The starting design is a 93-residue minibinder set against the putative regulatory protein B0H94_103155 from Salsuginibacillus. Every structure and outcome here is a computed prediction, and none has been checked by experiment.

Target: MNEKPINLGFGNMMPPGRIVSIVNSDSAPTKRLIQEARDRKMLIDVTNGRKTRSIILADSDHVILSAIQPETVAQRLHTTDEEE

Starting binder: STVTIELSSGEENEFELIVVIEGPLKNSKNGERVKKEVIVKMPGKDEKVMRRLLKKGLRILKKFLRKNRKRLSPSVIRKLKIGIRHLRIMLAN

This is the structural model for those sequences.
Amino acid sequence: MNEKPINLGFGNMMPPGRIVSIVNSDSAPTKRLIQEARDRKMLIDVTNGRKTRSIILADSDHVILSAIQPETVAQRLHTTDEEE
Amino acid sequence: STVTIELSSGEENEFELIVVIEGPLKNSKNGERVKKEVIVKMPGKDEKVMRRLLKKGLRILKKFLRKNRKRLSPSVIRKLKIGIRHLRIMLAN
């Protein structure tokens, strides 16, 4: 299986097939999603203290906060999304 | 397989919703895949526009799952259900 992991920042790698959504808004609806994940202990913060630019939902029901721009994450996902 | 929902700021004061669903069909021996891509743009960048786009995304995922459940692979179905659940959380209240 040759699925290249996606770098979500600072060496935090994620298999591309595990991503369900990418949201780039820092608005009330996204804050609700983040808090819900935090309350469930399913929030993964890989921003390293930098501004959150991407909110990534994984197929494991985790919510991941990344400082990488959502366009960059989406681009990496589209170039590595292969299943045979 | 891919189920992605992208909500981003577009150019010139608009929000853009991109929904991509791609994955294997159930019991496909020829490697057949389903592919659906929907792009919706709305003027404005306030929360009302964002919520409107999220509602459209939710409807798109729910309709696609309902119409295609019998022919979709389990992995695509699971990703659709996860996306639907998270959209509902964002839209709660």
């Amino acid at each position: 299986m040759n699925e290249k992991p996606i770098n979500l920042g600072f060496g935090n790698m994620m298999p591309p097939g595990r991503i369900v959504s990418i949201v780039n808004s820092d608005s009330a609806p996204t804050k609700r999603l983040i808090q819900e994940a935090r309350d469930r202990k399913m929030l993964i913060d890989v921003t390293n203290g930098r501004k959150t630019r991407s909110i990534i939902l994984a197929d494991s029901d985790h919510v991941i906060l990344s400082a990488i721009q959502p366009e960059t994450v989406a681009q990496r996902l589209h170039t590595t999304d292969e299943e045979e | 397989s891919t189920v992605t929902i992208e909500l981003s700021s577009g150019e010139e004061n608009e929000f853009e919703l991109i929904v991509v669903i791609e994955g294997p069909l159930k019991n496909s021996k020829n490697g057949e895949r389903v592919k659906k891509e929907v792009i919706v743009k709305m003027p404005g960048k306030d929360e009302k526009v964002m919520r409107r786009l999220l509602k459209k995304g939710l409807r798109i995922l729910k309709k696609f799952l309902r119409k295609n459940r019998k022919r979709l692979s389990p992995s695509v179905i699971r990703k659709l259900k996860i996306g639907i659940r998270h959209l509902r959380i964002m839209l709660a209240n």

The binder's first strand lies along a target strand, where binder I5 and L7 make backbone hydrogen bonds with target V20, I22 and N24. Its first helix rests against target P29. Its second helix sets I82, H86, I89 and M90 on a largely hydrophobic patch that includes target V20, L33 and L57. Nearby, binder R78, K79 and R85 meet an acidic rim formed by target D59, D61 and E36.

## Step 1: R78->K

Binder R78, in the second helix, forms a salt bridge with target D59 and a hydrogen bond to its backbone. The R78->K variant's predicted grip is no tighter or looser than before. Lysine only grazes D59, which suggests that these bonds are dispensable or offset by small shifts elsewhere. The starting design remains the current lead.

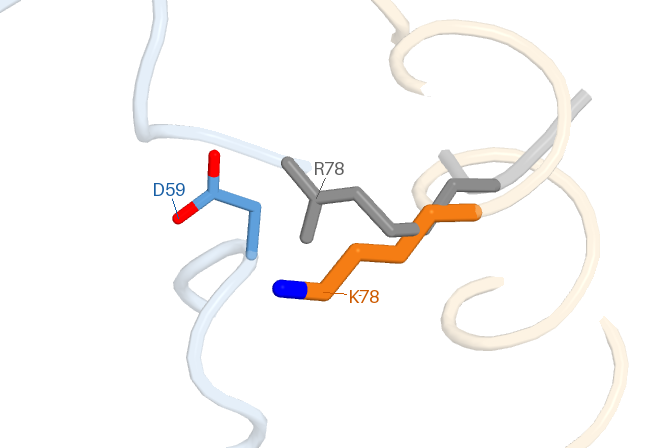
R78->K beside target D59, with the old side chain gray, the new one orange and the target blue. These views use one predicted model apiece and draw its polar contacts as dashes; some don't hold up in repeat predictions, and the text doesn't count them.

## Step 2: T4->F, I89->K, M90->Q

Binder T4, in the first strand, touches target L77, while I89 and M90 together cover target P29, R32, L33 and E36. This variant looks, in the prediction, like a far worse binder than the current lead. It has no reliable placement on the target. Putting two polar side chains against L33 may be costly, but the three edits cannot be separated.

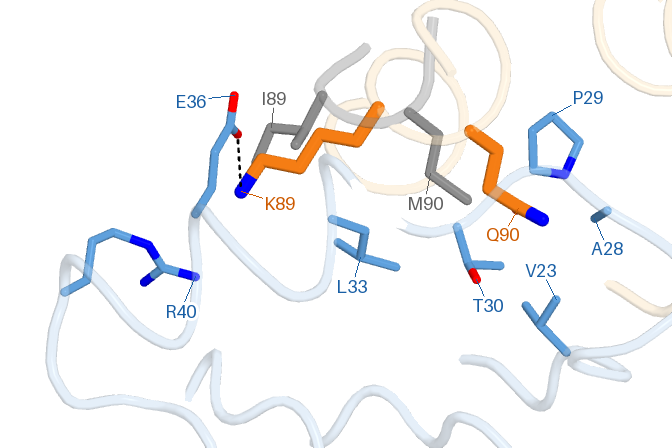
I89->K and M90->Q near target P29, L33 and E36.

## Step 3: S9->E

Binder S9 sits in a loop and just brushes target N24. The S9->E variant is expected to bind about as well as the current lead, and is not kept. Glutamate makes equally little contact, so this position probably contributes little.

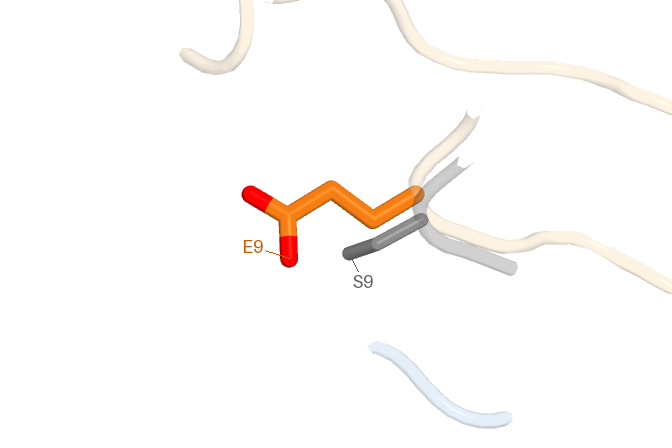
S9->E, with no target residue close enough to draw.

## Step 4: L7->V, F15->H, K79->E

Binder L7, in a loop, pairs with the backbone of target I22 and N24, and F15, in the second strand, grazes target S25. Binder K79 bonds to the backbone of target G17 and lies against D59. If these edits are made, binding is predicted to be poorer. The variant's position is uncertain, though repulsion between the new glutamate and D59 is one plausible cause.

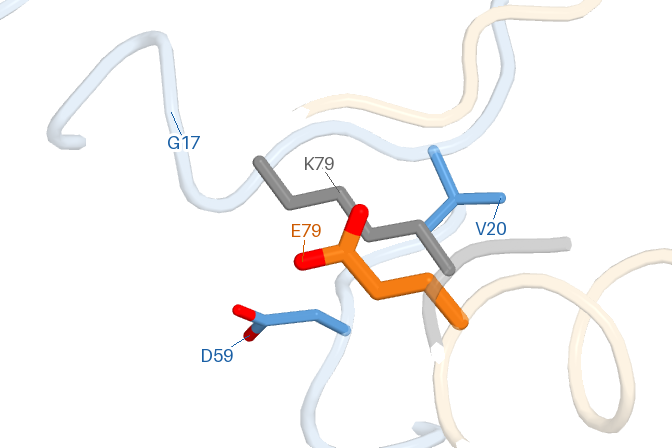
K79->E with target G17, V20 and D59.

## Step 5: L54->A, G83->A, H86->R

Binder L54, in the first helix, touches target P29, and G83 just reaches target V20. Binder H86 rests on target L33 and L57 and hydrogen-bonds to D61. The variant's computed grip is far looser than before. No dependable complex emerges. Arginine may suit the leucines less well than a compact ring does, although either alanine could also matter.

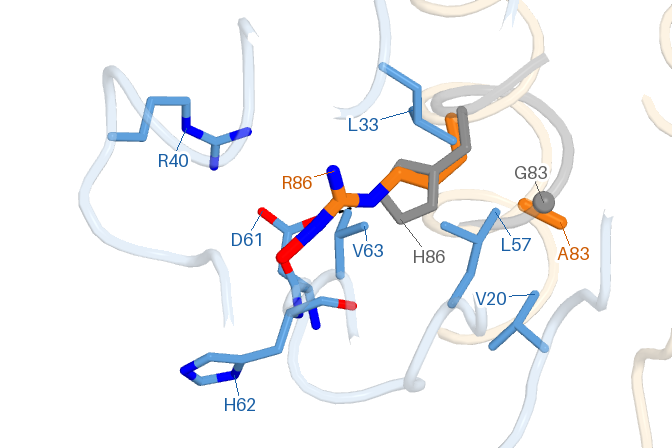
H86->R and G83->A among target V20, L33, L57 and D61.

## Step 6: E47->R, K79->L

Binder E47, in the first helix, lies against target P29, while K79 meets target G17 and D59. As modelled, this variant looks like a worse binder than the current lead. Its contacts are unresolved. Leucine cannot donate lysine's side-chain hydrogen bond, and arginine adds positive charge near target R32, so either could be responsible.

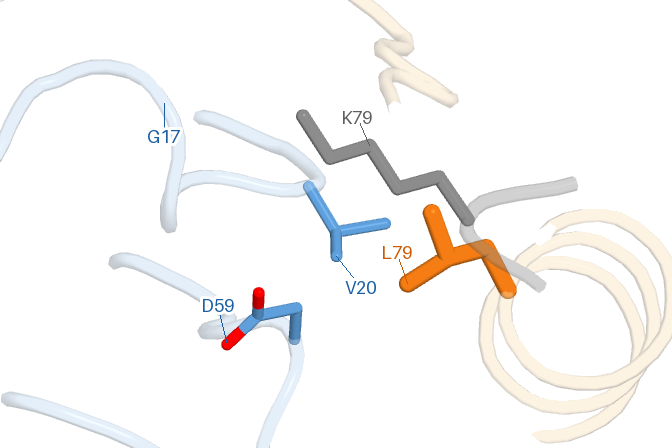
K79->L beside target G17, V20 and D59.

## Step 7: V3->A, E6->W, L54->P

In the binder's first strand, V3 skims target I19 to S21, and E6 skims target I22, P70, E71 and A74. Binder L54 touches target P29. The variant is predicted to bind about as well as the current lead, and is set aside. Tryptophan settles against target S21 and I22, and proline keeps the P29 contact. Binder T2 and E47 lose contacts, so gains and losses may cancel.

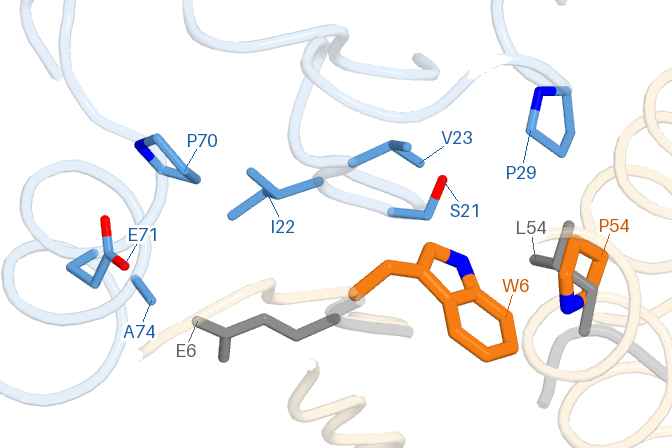
E6->W and L54->P with target S21, I22 and P29.

## Step 8: L54->N, I82->E, I89->Y

Binder L54 meets target P29, I82 meets target V20 and D59, and I89 meets target R32, L33 and E36. If all three edits are made, binding is expected to be far poorer. The binder cannot be placed with confidence. A glutamate between hydrophobic V20 and acidic D59 is a reasonable suspect, but it is not tested alone.

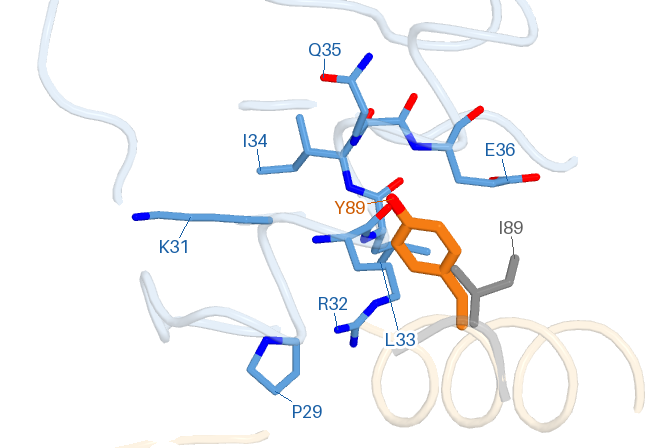
I89->Y near target R32, L33 and E36, with the variant laid onto the earlier design's pose.

## Step 9: I18->A, A92->P

Binder I18, in the second strand, has no consistent target contact, and A92, in the terminal loop, bonds through its backbone to target R32. The variant's predicted grip is far tighter than before, and it becomes the current lead.

The binder shifts so that its second strand pairs with the target. Binder A18 takes over from I5 in bonding to the backbone of target I22, binder E16 pairs with target N24, and binder F15 leans on target V23. The new proline hardly reaches R32. The new pairing probably explains the gain, though which edit brings it about is unclear.

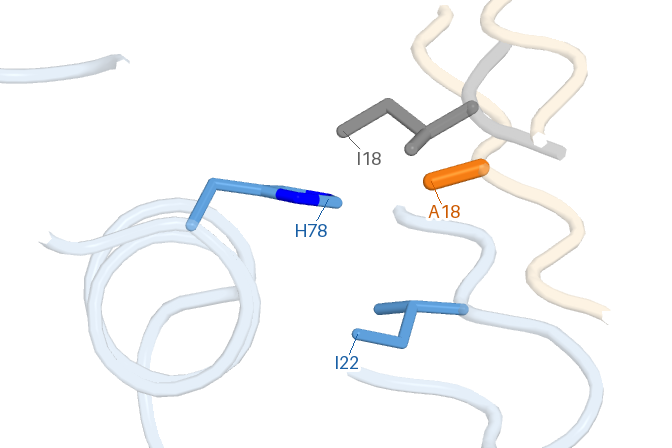
I18->A near target I22 and H78, with the old binder laid onto the new pose.

## Step 10: E16->F

Binder E16 now lies against target N24 and bonds to it through the backbone. The E16->F variant looks like a better binder than the current lead in the prediction, and is carried forward. The backbone bonds persist, binder E14 adds another to N24, and the ring reaches P70, E71 and A74 on a target helix. Phenylalanine likely helps by covering that surface and removing a negative charge near E71.

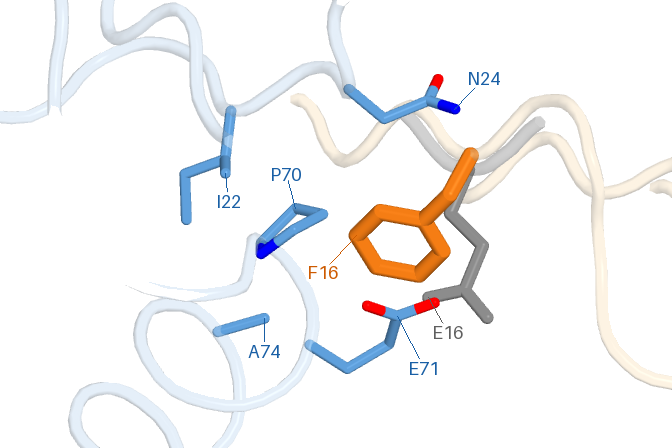
E16->F with target N24, P70, E71 and A74.

## Step 11: E14->Y, F15->D, V19->Q

Along the binder's second strand, E14 bonds to target N24, F15 covers target V23, and V19 touches target S21. The variant is expected to bind far less avidly than the current lead. Glutamine still touches S21, but the V23 contact goes, as do two hydrogen bonds to N24. Aspartate is probably a poor partner for valine, although the other edits may share the blame.

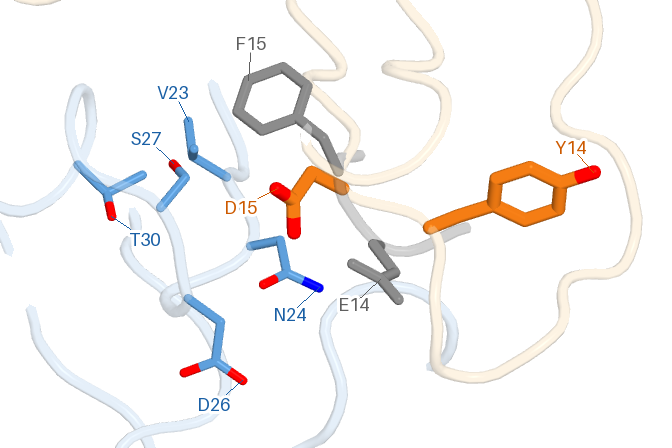
F15->D and E14->Y near target V23, N24 and D26.

## Step 12: A18->M, H86->W, I89->Q

Binder A18 offers only backbone pairing with target I22. Binder H86 contacts target L33, L57 and D61, and I89 contacts target R32, L33 and E36. With these edits, binding is predicted to be better, and all three enter the current lead.

Methionine keeps the pairing and extends across target I22, A74 and H78. Tryptophan trades the D61 hydrogen bond for one to target S21 and spreads over L33, I55, L57 and V63. Glutamine hydrogen-bonds to E36, which loses its salt bridge with binder R85. Fuller hydrophobic packing is a likely reason for the gain, but no single edit can be credited.

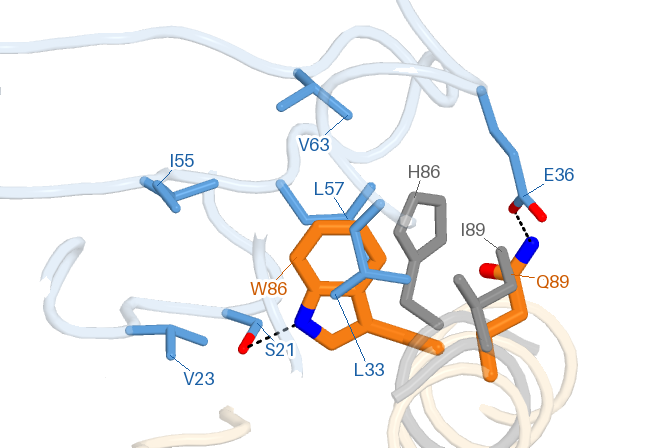
H86->W and I89->Q among target S21, L33, E36, I55, L57 and V63.

## Step 13: L17->D, P92->Y

Binder L17, in the paired strand, rests on target V23, and P92 brushes target R32. The variant's modelled grip is looser than before. Aspartate stays against V23 and bonds to target S21, while tyrosine finds no lasting contact. The new bond may not repay the cost of holding a charge against valine, though the tyrosine cannot be excluded.

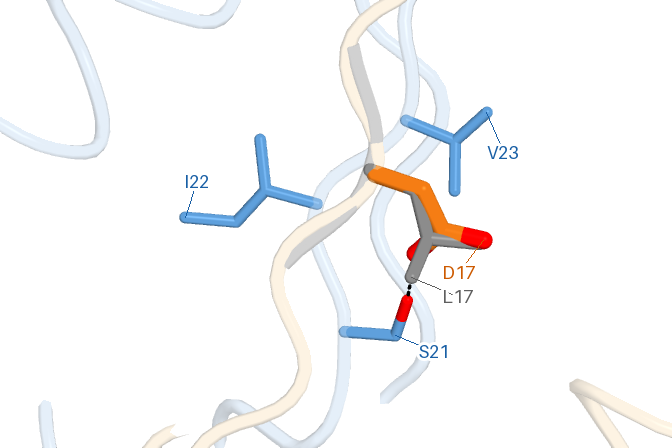
L17->D beside target S21, I22 and V23.

## Step 14: M18->D, V19->L

Binder M18 covers target I22, A74 and H78, while V19 lightly touches target V20 and S21. As computed, the variant looks like a worse binder than the current lead. Aspartate retains the backbone bonds and adds a hydrogen bond to H78, and leucine meets S21. Methionine's packing disappears, however, along with a salt bridge from binder K35 to target D81. These losses probably outweigh the gains.

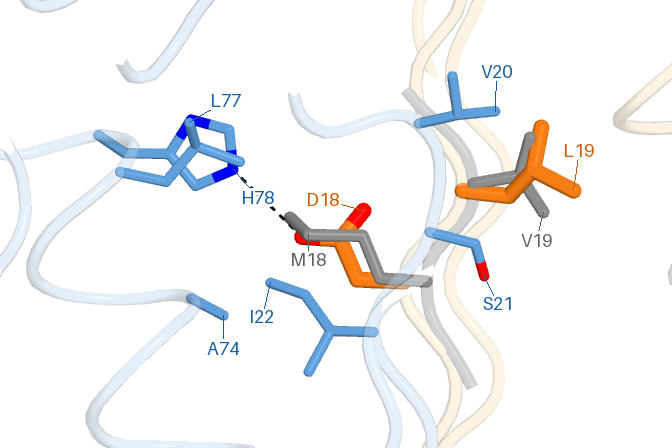
M18->D and V19->L with target S21, I22, A74 and H78.

## Step 15: K79->L

Binder K79 still bonds to the backbone of target G17 and lies against D59. The K79->L variant is predicted to bind far less avidly than the current lead. No trustworthy arrangement results, but this time the edit stands alone. Together with steps 4 and 6, it suggests that the site needs a positively charged hydrogen-bond donor, which neither leucine nor glutamate supplies.

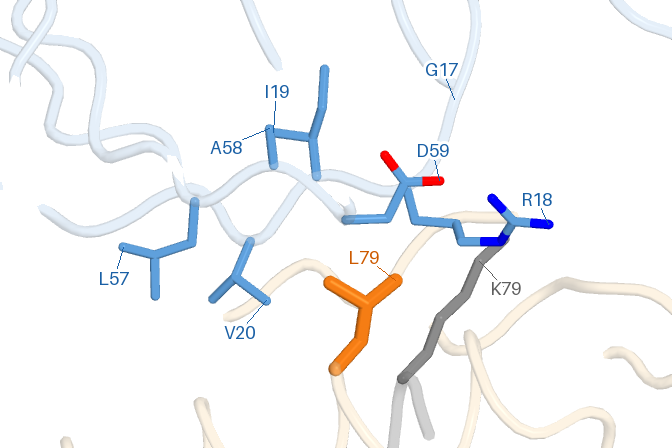
K79->L near target G17, V20, L57 and D59.

## Step 16: F15->V, R85->V

Binder F15 covers target V23, and R85, in the second helix, forms a salt bridge with target D61. If both become valine, binding is expected to be far poorer, so the current lead stands. The new contacts are too uncertain to read. Valine has neither the ring's reach nor arginine's charge, and either loss could matter.

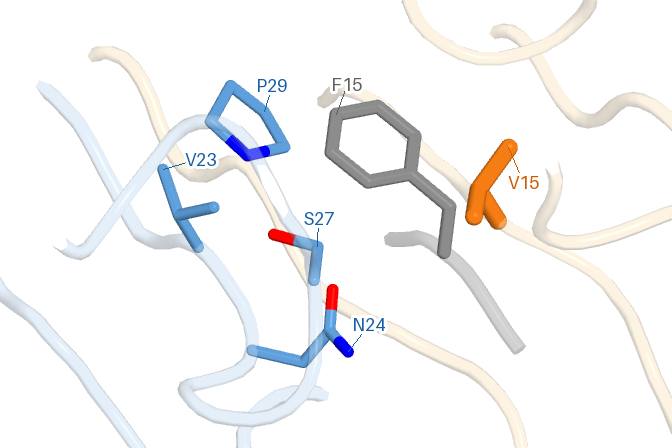
F15->V near target V23 and N24, with the variant laid onto the earlier design's pose.

## What this target wants

The best design is the one from step 12, predicted to bind far better than the start and with a confidently modelled interface. Relative to the start, it carries E16->F, I18->M (by way of alanine), H86->W, I89->Q and A92->P.

Final binder: STVTIELSSGEENEFFLMVVIEGPLKNSKNGERVKKEVIVKMPGKDEKVMRRLLKKGLRILKKFLRKNRKRLSPSVIRKLKIGIRWLRQMLPN

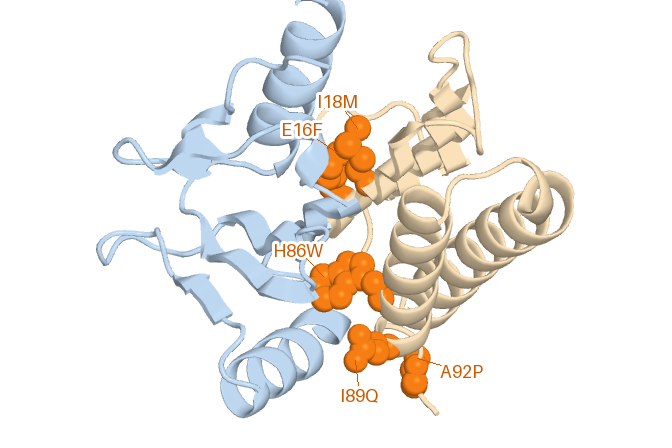
The final complex, with the target pale blue, the binder pale orange and side chains that differ from the start as orange spheres.

The predictions favor pairing through the binder's second strand, with positions 16, 18 and 20 bonded to the backbone of target N24, I22 and V20. That strand does best with hydrophobic side chains on both faces. Binder F15 and L17 cover target V23, while an aromatic ring at 16 and a long nonpolar chain at 18 reach the target helix spanning P70 to H78.

On the binder's second helix, the favored design has a large aromatic at 86 against target L33, I55, L57 and V63, flanked by nonpolar I82 and M90. Polar binder residues serve the rim: K79 by target G17 and D59, R85 by target D61, and Q89 by target E36. Of these preferences, only phenylalanine at 16 and lysine at 79 rest on single edits, and the others are inferred from combinations.

The predictions tolerate the changes tried at binder positions 3, 6, 9 and 78. They argue against removing K79, and against acidic side chains at 15, 17, 18 or 82, where a charge faces hydrophobic target surface, even when it gains a hydrogen bond.